# Side-chain swaps in an antibody Fv against an Undibacterium protein

The target is a nuclear transport factor 2 family protein from Undibacterium.

Target sequence: MEHAEKVALIQRYLDEYQAFHLVGMLDCLHEQVHFQYIANGSVQVSTEGKDAFRQLAEGSAGLFSARQQTITDLREEGDVMHADIAFRGTLAQATPDGLQAGTEIQLQGRSEFRFQDGCILSVSEIIG

Starting Fv, numbered sequentially along each chain: VH: EVQLVQSGAEVKKPGASVKVSCKASGYNVLKFYYHWVRQAPGQGLEWMGRIYLKSGFTNYAQKFQGRVTMTRDTSISTAYMELSRLRSDDTAVYYCAREAGVYWGQGTLVTVSS VL: QSVLTQPPSVSEAPRQRVTISCSGSSSNFGDLNIHWYQQLPGKAPKLLIYYNNYRSAGVSDRFSGSKSGTSASLAISGLQSEDEADYYCAALGNGRSPGVFGGGTKLTVL

This is the structural model for those sequences.
């Protein structure tokens, strides 16, 4: 898979994410996709396969009325694409800990992408 | 070994329609956008639209809205661009390109003459 | 409608460096991913630079791309006669916005 097409695939995945287009996000993923969310060195969420990813993504989408992941830097090391990510989200509802609907959340993190058969095979989102 | 092979040159009269094909081969051909870009003689490149081959989802340039139709046949990995109500200033080479243009078709000359 | 503006022509001596600009409006240019293409007479365009600054496979490191503010640039160092061509910038988008090409720049090596 050419580097230019890896970059295009990542960008399409994020574009579909911002648009809340779950079917479009899933089309970017391998059937055996592995997803992890890692905070402060500890795996918080881990899913295997498209069905588990779909359920996670549906729940996560419900937290926001607007969301965006912007690539601020992108580099390939071996077979892994490393992206620095600026996240911005607007809460759709009040949280149990007192944040109001409409609150804007901003985070800096990074993501790691691996590819197989022209699809994203793994996504690791890393905060902290 | 991704290849985009376009249909041959066409000569049309004003008011007719033309349908250009772009057959894709290689890996994962259905899960990419294919752009249609044209170039009139002595002129620059002009973006016409794109199609996601798997779903058939399209975006068209405003200039061509109402005259262009982009379709596909997933069983033969082929994208199509149809331009209707042709006029002489539609004379151009029509290209297909995959994603950011890593792969381009060879171009299809469409001549519209009265 | 997005517009990408390029100078119609640039020229420079052999072995020198030339920069070709690509300008857009300030309101959304920072969100665009700019690609650069070389076109020789009678040929399909060839991708040189994609997503602002990545060089396509097989393209000499004499070619580089950058983007800042409302402008993107293609730089060509060590100019050679075979670099004479038309050069286009483009933003093709990825599903959300219309694509657009710049008007093109004819490079002459004097």
């Amino acid at each position: 898979m050419e580097h230019a097409e890896k970059v295009a695939l990542i960008q399409r995945y994020l574009d579909e994410y911002q648009a809340f287009h779950l079917v479009g996000m899933l089309d970017c993923l391998h059937e055996q996709v592995h997803f992890q969310y890692i905070a402060n060195g500890s795996v918080q969420v881990s899913t295997e396969g498209k069905d588990a990813f779909r359920q996670l993504a549906e729940g996560s989408a419900g937290l926001f009325s607007a969301r965006q992941q912007t690539i601020t830097d992108l580099r390939e090391e071996g077979d892994v694409m490393h992206a620095d990510i600026a996240f911005r989200g607007t809460l759709a509802q009040a949280t149990p800990d007192g944040l109001q609907a409409g609150t804007e959340i901003q985070l800096q993190g990074r993501s790691e992408f691996r590819f197989q058969d022209g699809c994203i095979l793994s996504v690791s989102e890393i905060i902290g | 070994e991704v290849q985009l092979v376009q249909s041959g040159a066409e000569v049309k009269k004003p008011g007719a329609s033309v349908k250009v094909s772009c057959k894709a081969s290689g890996y994962n051909v259905l899960k990419f956008y294919y752009h249609w870009v044209r170039q009139a003689p002595g002129q620059g490149l002009e973006w016409m639209g794109r199609i996601y081959l798997k779903s058939g989802f399209t975006n068209y340039a405003q200039k061509f809205q109402g005259r262009v139709t982009m379709t596909r046949d997933t069983s033969i990995s082929t994208a199509y661009m149809e331009l209707s109500r042709l006029r002489s200033d539609d004379t151009a080479v029509y290209y297909c390109a995959r994603e950011a243009g890593v792969y381009w078709g060879q171009g299809t000359l469409v001549t519209v003459s009265s | 409608q997005s517009v990408l503006t390029q100078p119609p022509s640039v020229s420079e001596a052999p072995r020198q460096r030339v920069t070709i600009s690509c300008s857009g409006s300030s309101s959304n240019f920072g969100d665009l991913n700019i690609h650069w293409y070389q076109q020789l007479p009678g040929k399909a365009p060839k991708l040189l630079i994609y997503y602002n600054n990545y060089r396509s496979a097989g393209v000499s490191d004499r070619f580089s791309g950058s983007k800042s503010g409302t402008s993107a640039s293609l730089a060509i160092s060590g100019l050679q006669s075979e670099d004479e061509a038309d050069y286009y910038c483009a933003a093709l988008g990825n599903g959300r916005s219309p694509g657009v090409f710049g008007g093109g720049t004819k490079l002459t090596v004097l």

Every structure, and every gain, loss or tie in binding, is computed rather than measured.

## VL Leu92 to Pro

The VL Leu92 to Pro variant is predicted to bind far more strongly than the starting design, and is carried forward. Neither side chain at this CDR-L3 position holds a target contact, but VH Glu99 gains packing against target Arg12, and VH Ala100 against target Ala4 and Glu5. Proline may stiffen its loop and indirectly help seat CDR-H3.

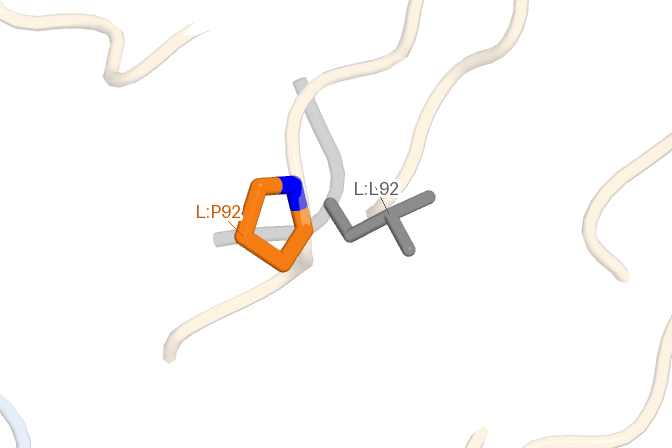
VL Leu92 to Pro, with old side chains gray, new ones orange and target residues blue in all close-ups, though none is near enough to draw here. The close-ups each come from a single predicted structure, whose polar contacts are dashed; some don't hold up in repeat predictions, and the text doesn't count them.

## VH Ala100 to Gly

Applied to the best design so far, VH Ala100 to Gly disfavors predicted binding. The CDR-H3 alanine rests against target Ala4 and Glu5, whereas glycine only grazes Ala8, and VH Tyr27 loses its contacts too. The methyl group probably fills a small space against the helix.

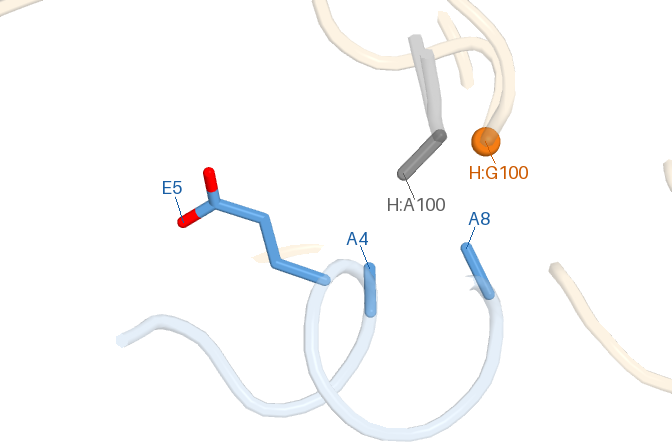
VH Ala100 to Gly, with target Ala4, Glu5 and Ala8.

## VH Val102 to Ile

With VH Val102 to Ile, the modelled binder holds the target about as tightly as before, so valine stays. Isoleucine keeps this CDR-H3 position's contact with target Glu2 and reaches Ala4. Losses elsewhere, including the VH Tyr27 hydrogen bond to target Glu5, may offset that gain.

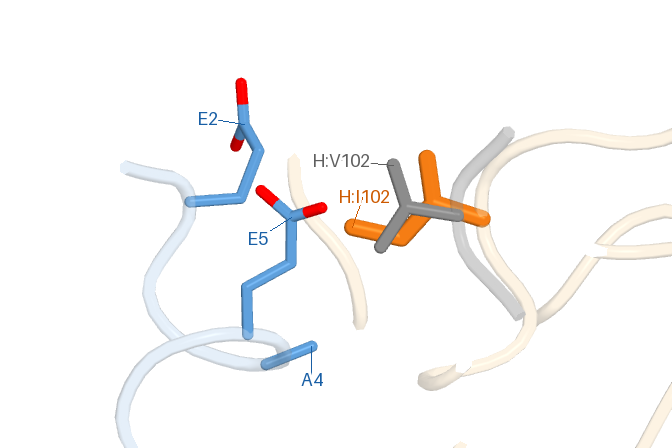
VH Val102 to Ile, with target Glu2, Ala4 and Glu5.

## VH Tyr52 to Leu

Judged against the best design so far, VH Tyr52 to Leu confers improved predicted binding and is kept. Both CDR-H2 side chains lie against target Asp27. The smaller one may let neighbors settle: VH Lys31 leaves the like charge of target Lys50 and hydrogen-bonds to the Asp117 backbone, while VH Tyr103 bonds to target Glu2.

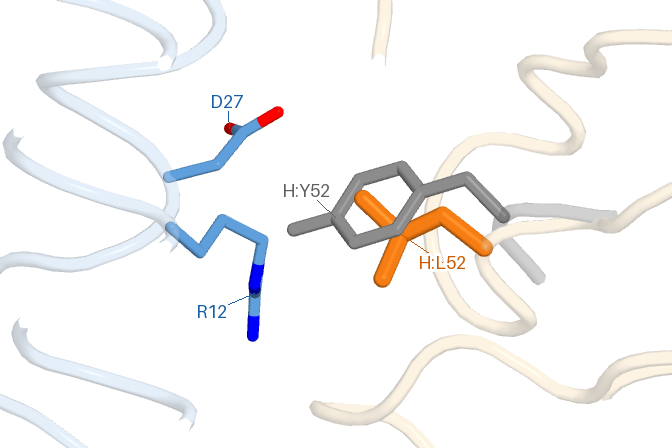
VH Tyr52 to Leu, with target Arg12 and Asp27.

## VH Arg98 to Thr

The VH Arg98 to Thr variant is predicted to bind far less strongly than the best design so far. Arginine forms a salt bridge from CDR-H3 to target Glu5, which short, neutral threonine cannot replace. VH Tyr27 and Phe32 also lose Glu5, suggesting that the bridge organizes a cluster of contacts.

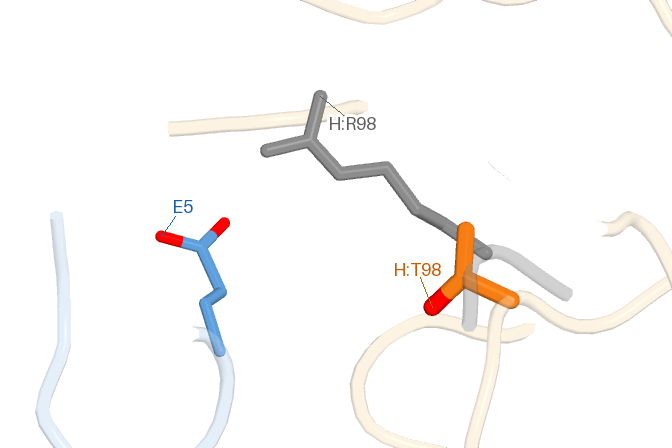
VH Arg98 to Thr, with target Glu5.

## VH Asn28 to Thr

VH Asn28 to Thr heavily disfavors computed binding. Asparagine, in CDR-H1, nestles against the target loop at Asp117 and Gly118. Threonine makes no lasting contact, and VH Lys31 loses its bond to that loop. The shorter, branched side chain seems a poor fit.

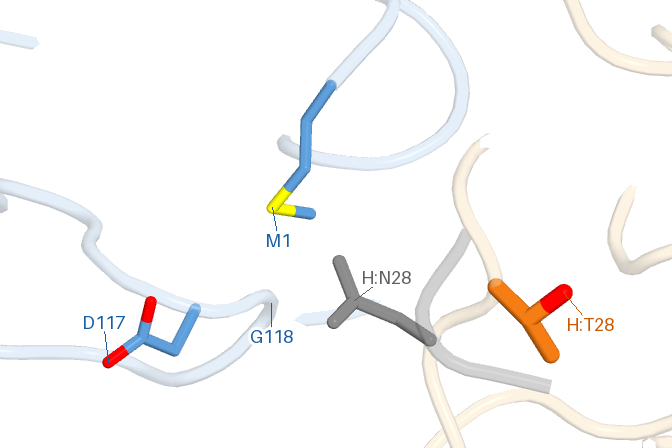
VH Asn28 to Thr, with target Met1, Asp117 and Gly118.

## VL Arg96 to Leu

With VL Arg96 to Leu, the binder is expected to hold the target more loosely. Both CDR-L3 side chains touch target Ala19, but VL Asn94 loses its packing against target Asp15. Arginine, which pairs with Asp15 in the starting design, may better suit these acidic surroundings.

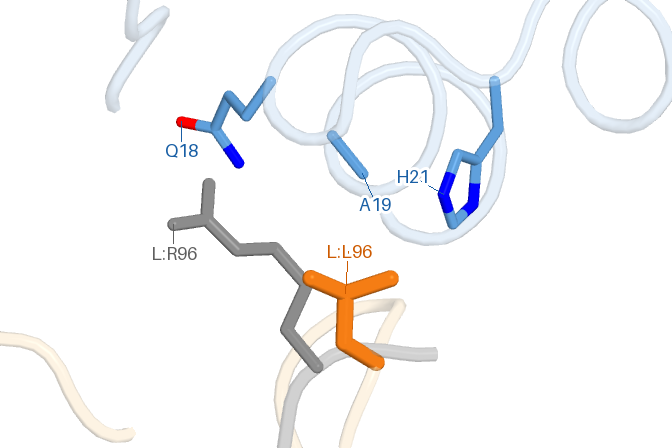
VL Arg96 to Leu, with target Gln18, Ala19 and His21.

## VH Arg50 to Ser

Judged against the best design so far, VH Arg50 to Ser confers greatly diminished predicted binding. The CDR-H2 arginine only brushes target Glu16, and serine holds no contact, which hardly explains so large a drop. VH Glu99 and Ala100 both lose packing, so arginine may support CDR-H3.

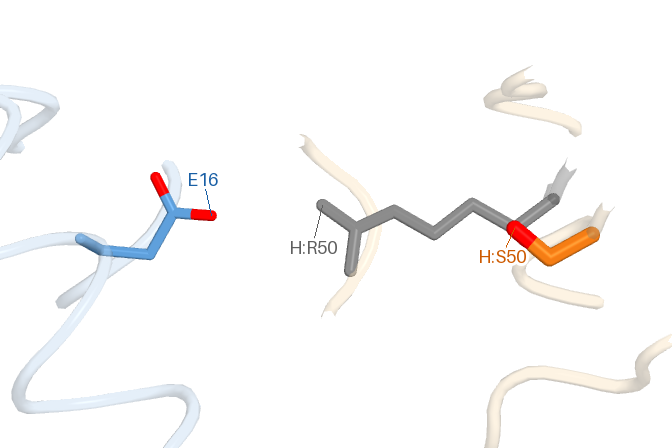
VH Arg50 to Ser, with target Glu16.

## VL Tyr50 to Phe

The VL Tyr50 to Phe variant binds less strongly in the model. This framework ring still lies against target His3, Ala4 and Val7, but without the hydroxyl its hydrogen bond to His3 disappears. That bond likely adds something packing alone cannot.

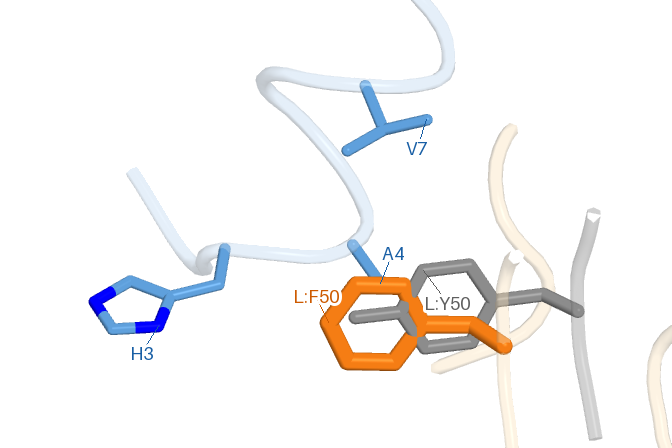
VL Tyr50 to Phe, with target His3, Ala4 and Val7.

## VH Phe32 to Leu

Applied to the best design so far, VH Phe32 to Leu strongly disfavors predicted binding. Both CDR-H1 residues contact target Glu5, but neighboring VH Lys31 loses its bond to target Asp117 and again approaches Lys50. The flat ring may hold the loop in shape.

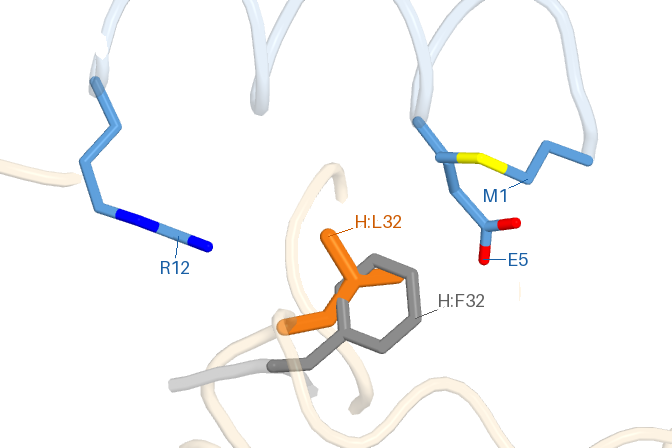
VH Phe32 to Leu, with target Met1, Glu5 and Arg12.

## VH Asn28 to Lys

With VH Asn28 to Lys, the modelled binder holds the target far more loosely. Lysine could in principle pair with target Asp117, yet, like threonine, it loses both Asp117 and Gly118. This site appears to depend on asparagine's compact amide shape.

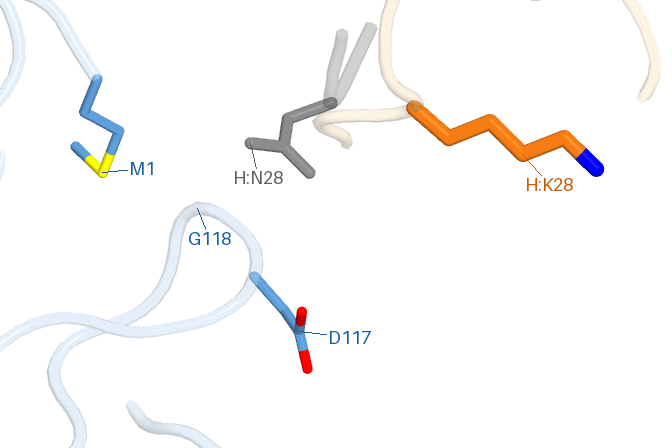
VH Asn28 to Lys, with target Met1, Asp117 and Gly118.

## VH Glu99 to Asp

VH Glu99 to Asp confers much weaker predicted binding than the best design so far. Glutamate reaches from CDR-H3 to form a salt bridge with target Arg12. Aspartate touches Ala8 instead, and the binder shifts on the target. The charge is unchanged, so the missing methylene probably costs essential reach.

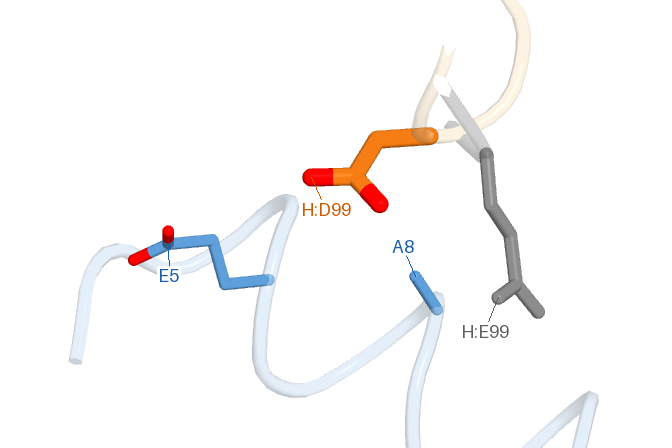
VH Glu99 to Asp, with the old binder overlaid on the new pose beside target Glu5 and Ala8.

## VH Lys31 to Ser

The VH Lys31 to Ser variant is predicted to bind more strongly and becomes the best design so far. The backbone bond from this CDR-H1 position to target Arg12 survives. Serine gives up lysine's contacts with target Asp117 and Cys119 but hydrogen-bonds to the Gly118 backbone, as VH Asn28 now does too. A small polar residue seems to let the two loops fit closely.

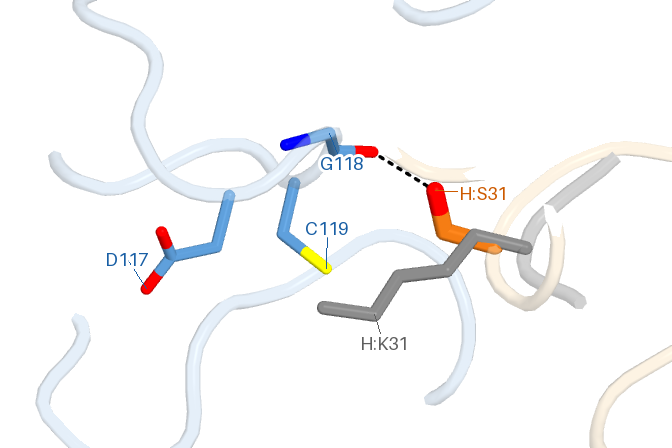
VH Lys31 to Ser, with target Asp117, Gly118 and Cys119.

## VH Tyr33 to Glu

Applied to the best design so far, VH Tyr33 to Glu sharply disfavors computed binding. The CDR-H1 tyrosine lies against target Arg12. Glutamate adds a salt bridge there but sits near target Glu16, while VH Asn28 loses its bond to target Gly118. Repulsion and loss of the ring plausibly outweigh the new charge pair.

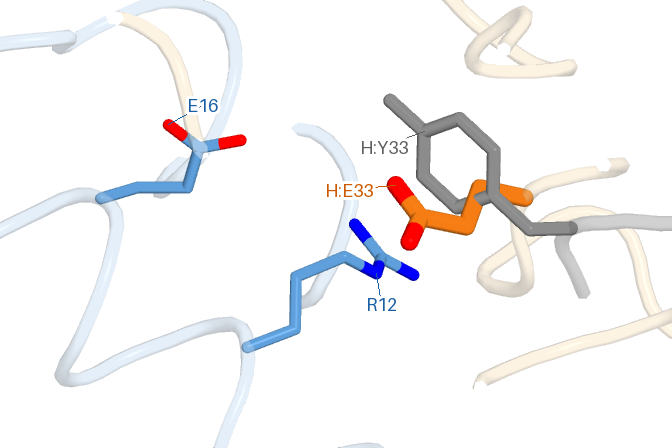
VH Tyr33 to Glu, with target Arg12 and Glu16.

## VH Ser31 to Tyr

With VH Ser31 to Tyr, the binder is expected to hold the target more loosely. Tyrosine keeps the backbone bond to target Arg12 and touches Cys119, but both hydrogen bonds to Gly118 vanish. As with lysine, bulk here appears to hinder that pairing.

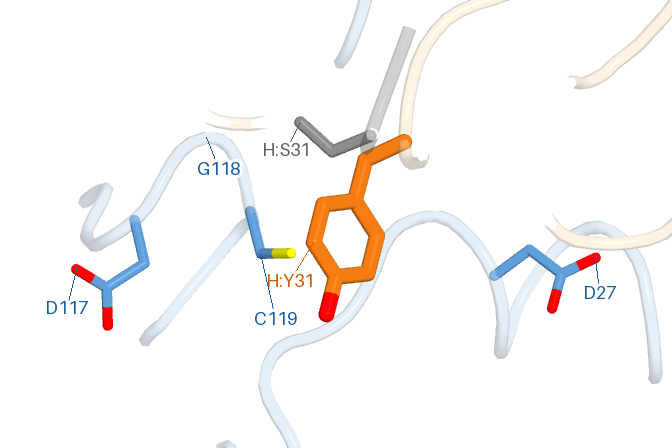
VH Ser31 to Tyr, with target Asp27, Asp117, Gly118 and Cys119.

## VH Lys54 to Arg

Judged against the best design so far, VH Lys54 to Arg confers essentially no change in predicted binding, so lysine stays. The CDR-H2 lysine sits near the like charge of target Lys50, whereas arginine skims Cys119. Any relief may be cancelled by VH Ser31 losing its bond to target Gly118.

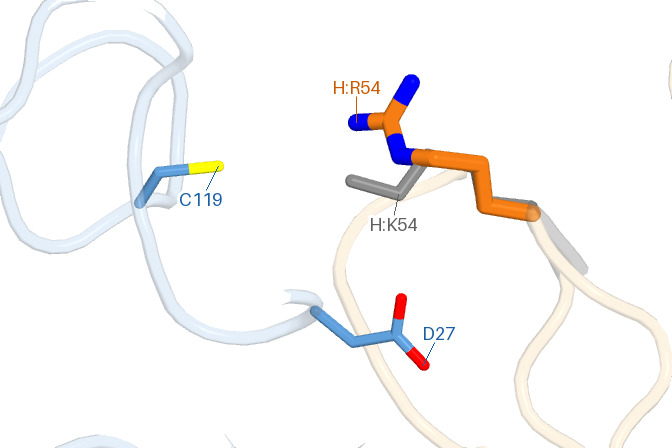
VH Lys54 to Arg, with target Asp27 and Cys119.

## The resulting design

The best design overall combines VL Leu92 to Pro, VH Tyr52 to Leu and VH Lys31 to Ser. It is predicted to bind far more strongly than the start, with a confidently modelled interface.

Final sequence: VH: EVQLVQSGAEVKKPGASVKVSCKASGYNVLSFYYHWVRQAPGQGLEWMGRILLKSGFTNYAQKFQGRVTMTRDTSISTAYMELSRLRSDDTAVYYCAREAGVYWGQGTLVTVSS VL: QSVLTQPPSVSEAPRQRVTISCSGSSSNFGDLNIHWYQQLPGKAPKLLIYYNNYRSAGVSDRFSGSKSGTSASLAISGLQSEDEADYYCAAPGNGRSPGVFGGGTKLTVL

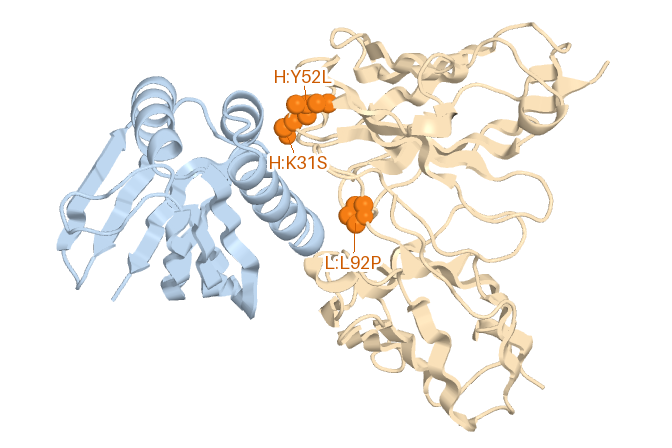
The final complex, with the target pale blue, the binder pale orange and the changed side chains as orange spheres.

## What this target wants from a binder

The predictions favor long, oppositely charged partners for two target helix residues: VH Arg98 for Glu5 and VH Glu99 for Arg12. Around them they favor rings at VH Phe32 and Tyr33, a methyl at VH Ala100, and the VL Tyr50 hydroxyl for target His3. The target loop at Gly118 suits the compact polar pair VH Asn28 and Ser31.

Less directly, the models prefer VL Pro92 and VH Leu52, and retaining VH Arg50 and VL Arg96. They disfavor shortening the salt-bridging side chains, replacing VH Asn28 with threonine or lysine, putting bulk at VH position 31, and placing an acid at VH position 33, beside target Glu16.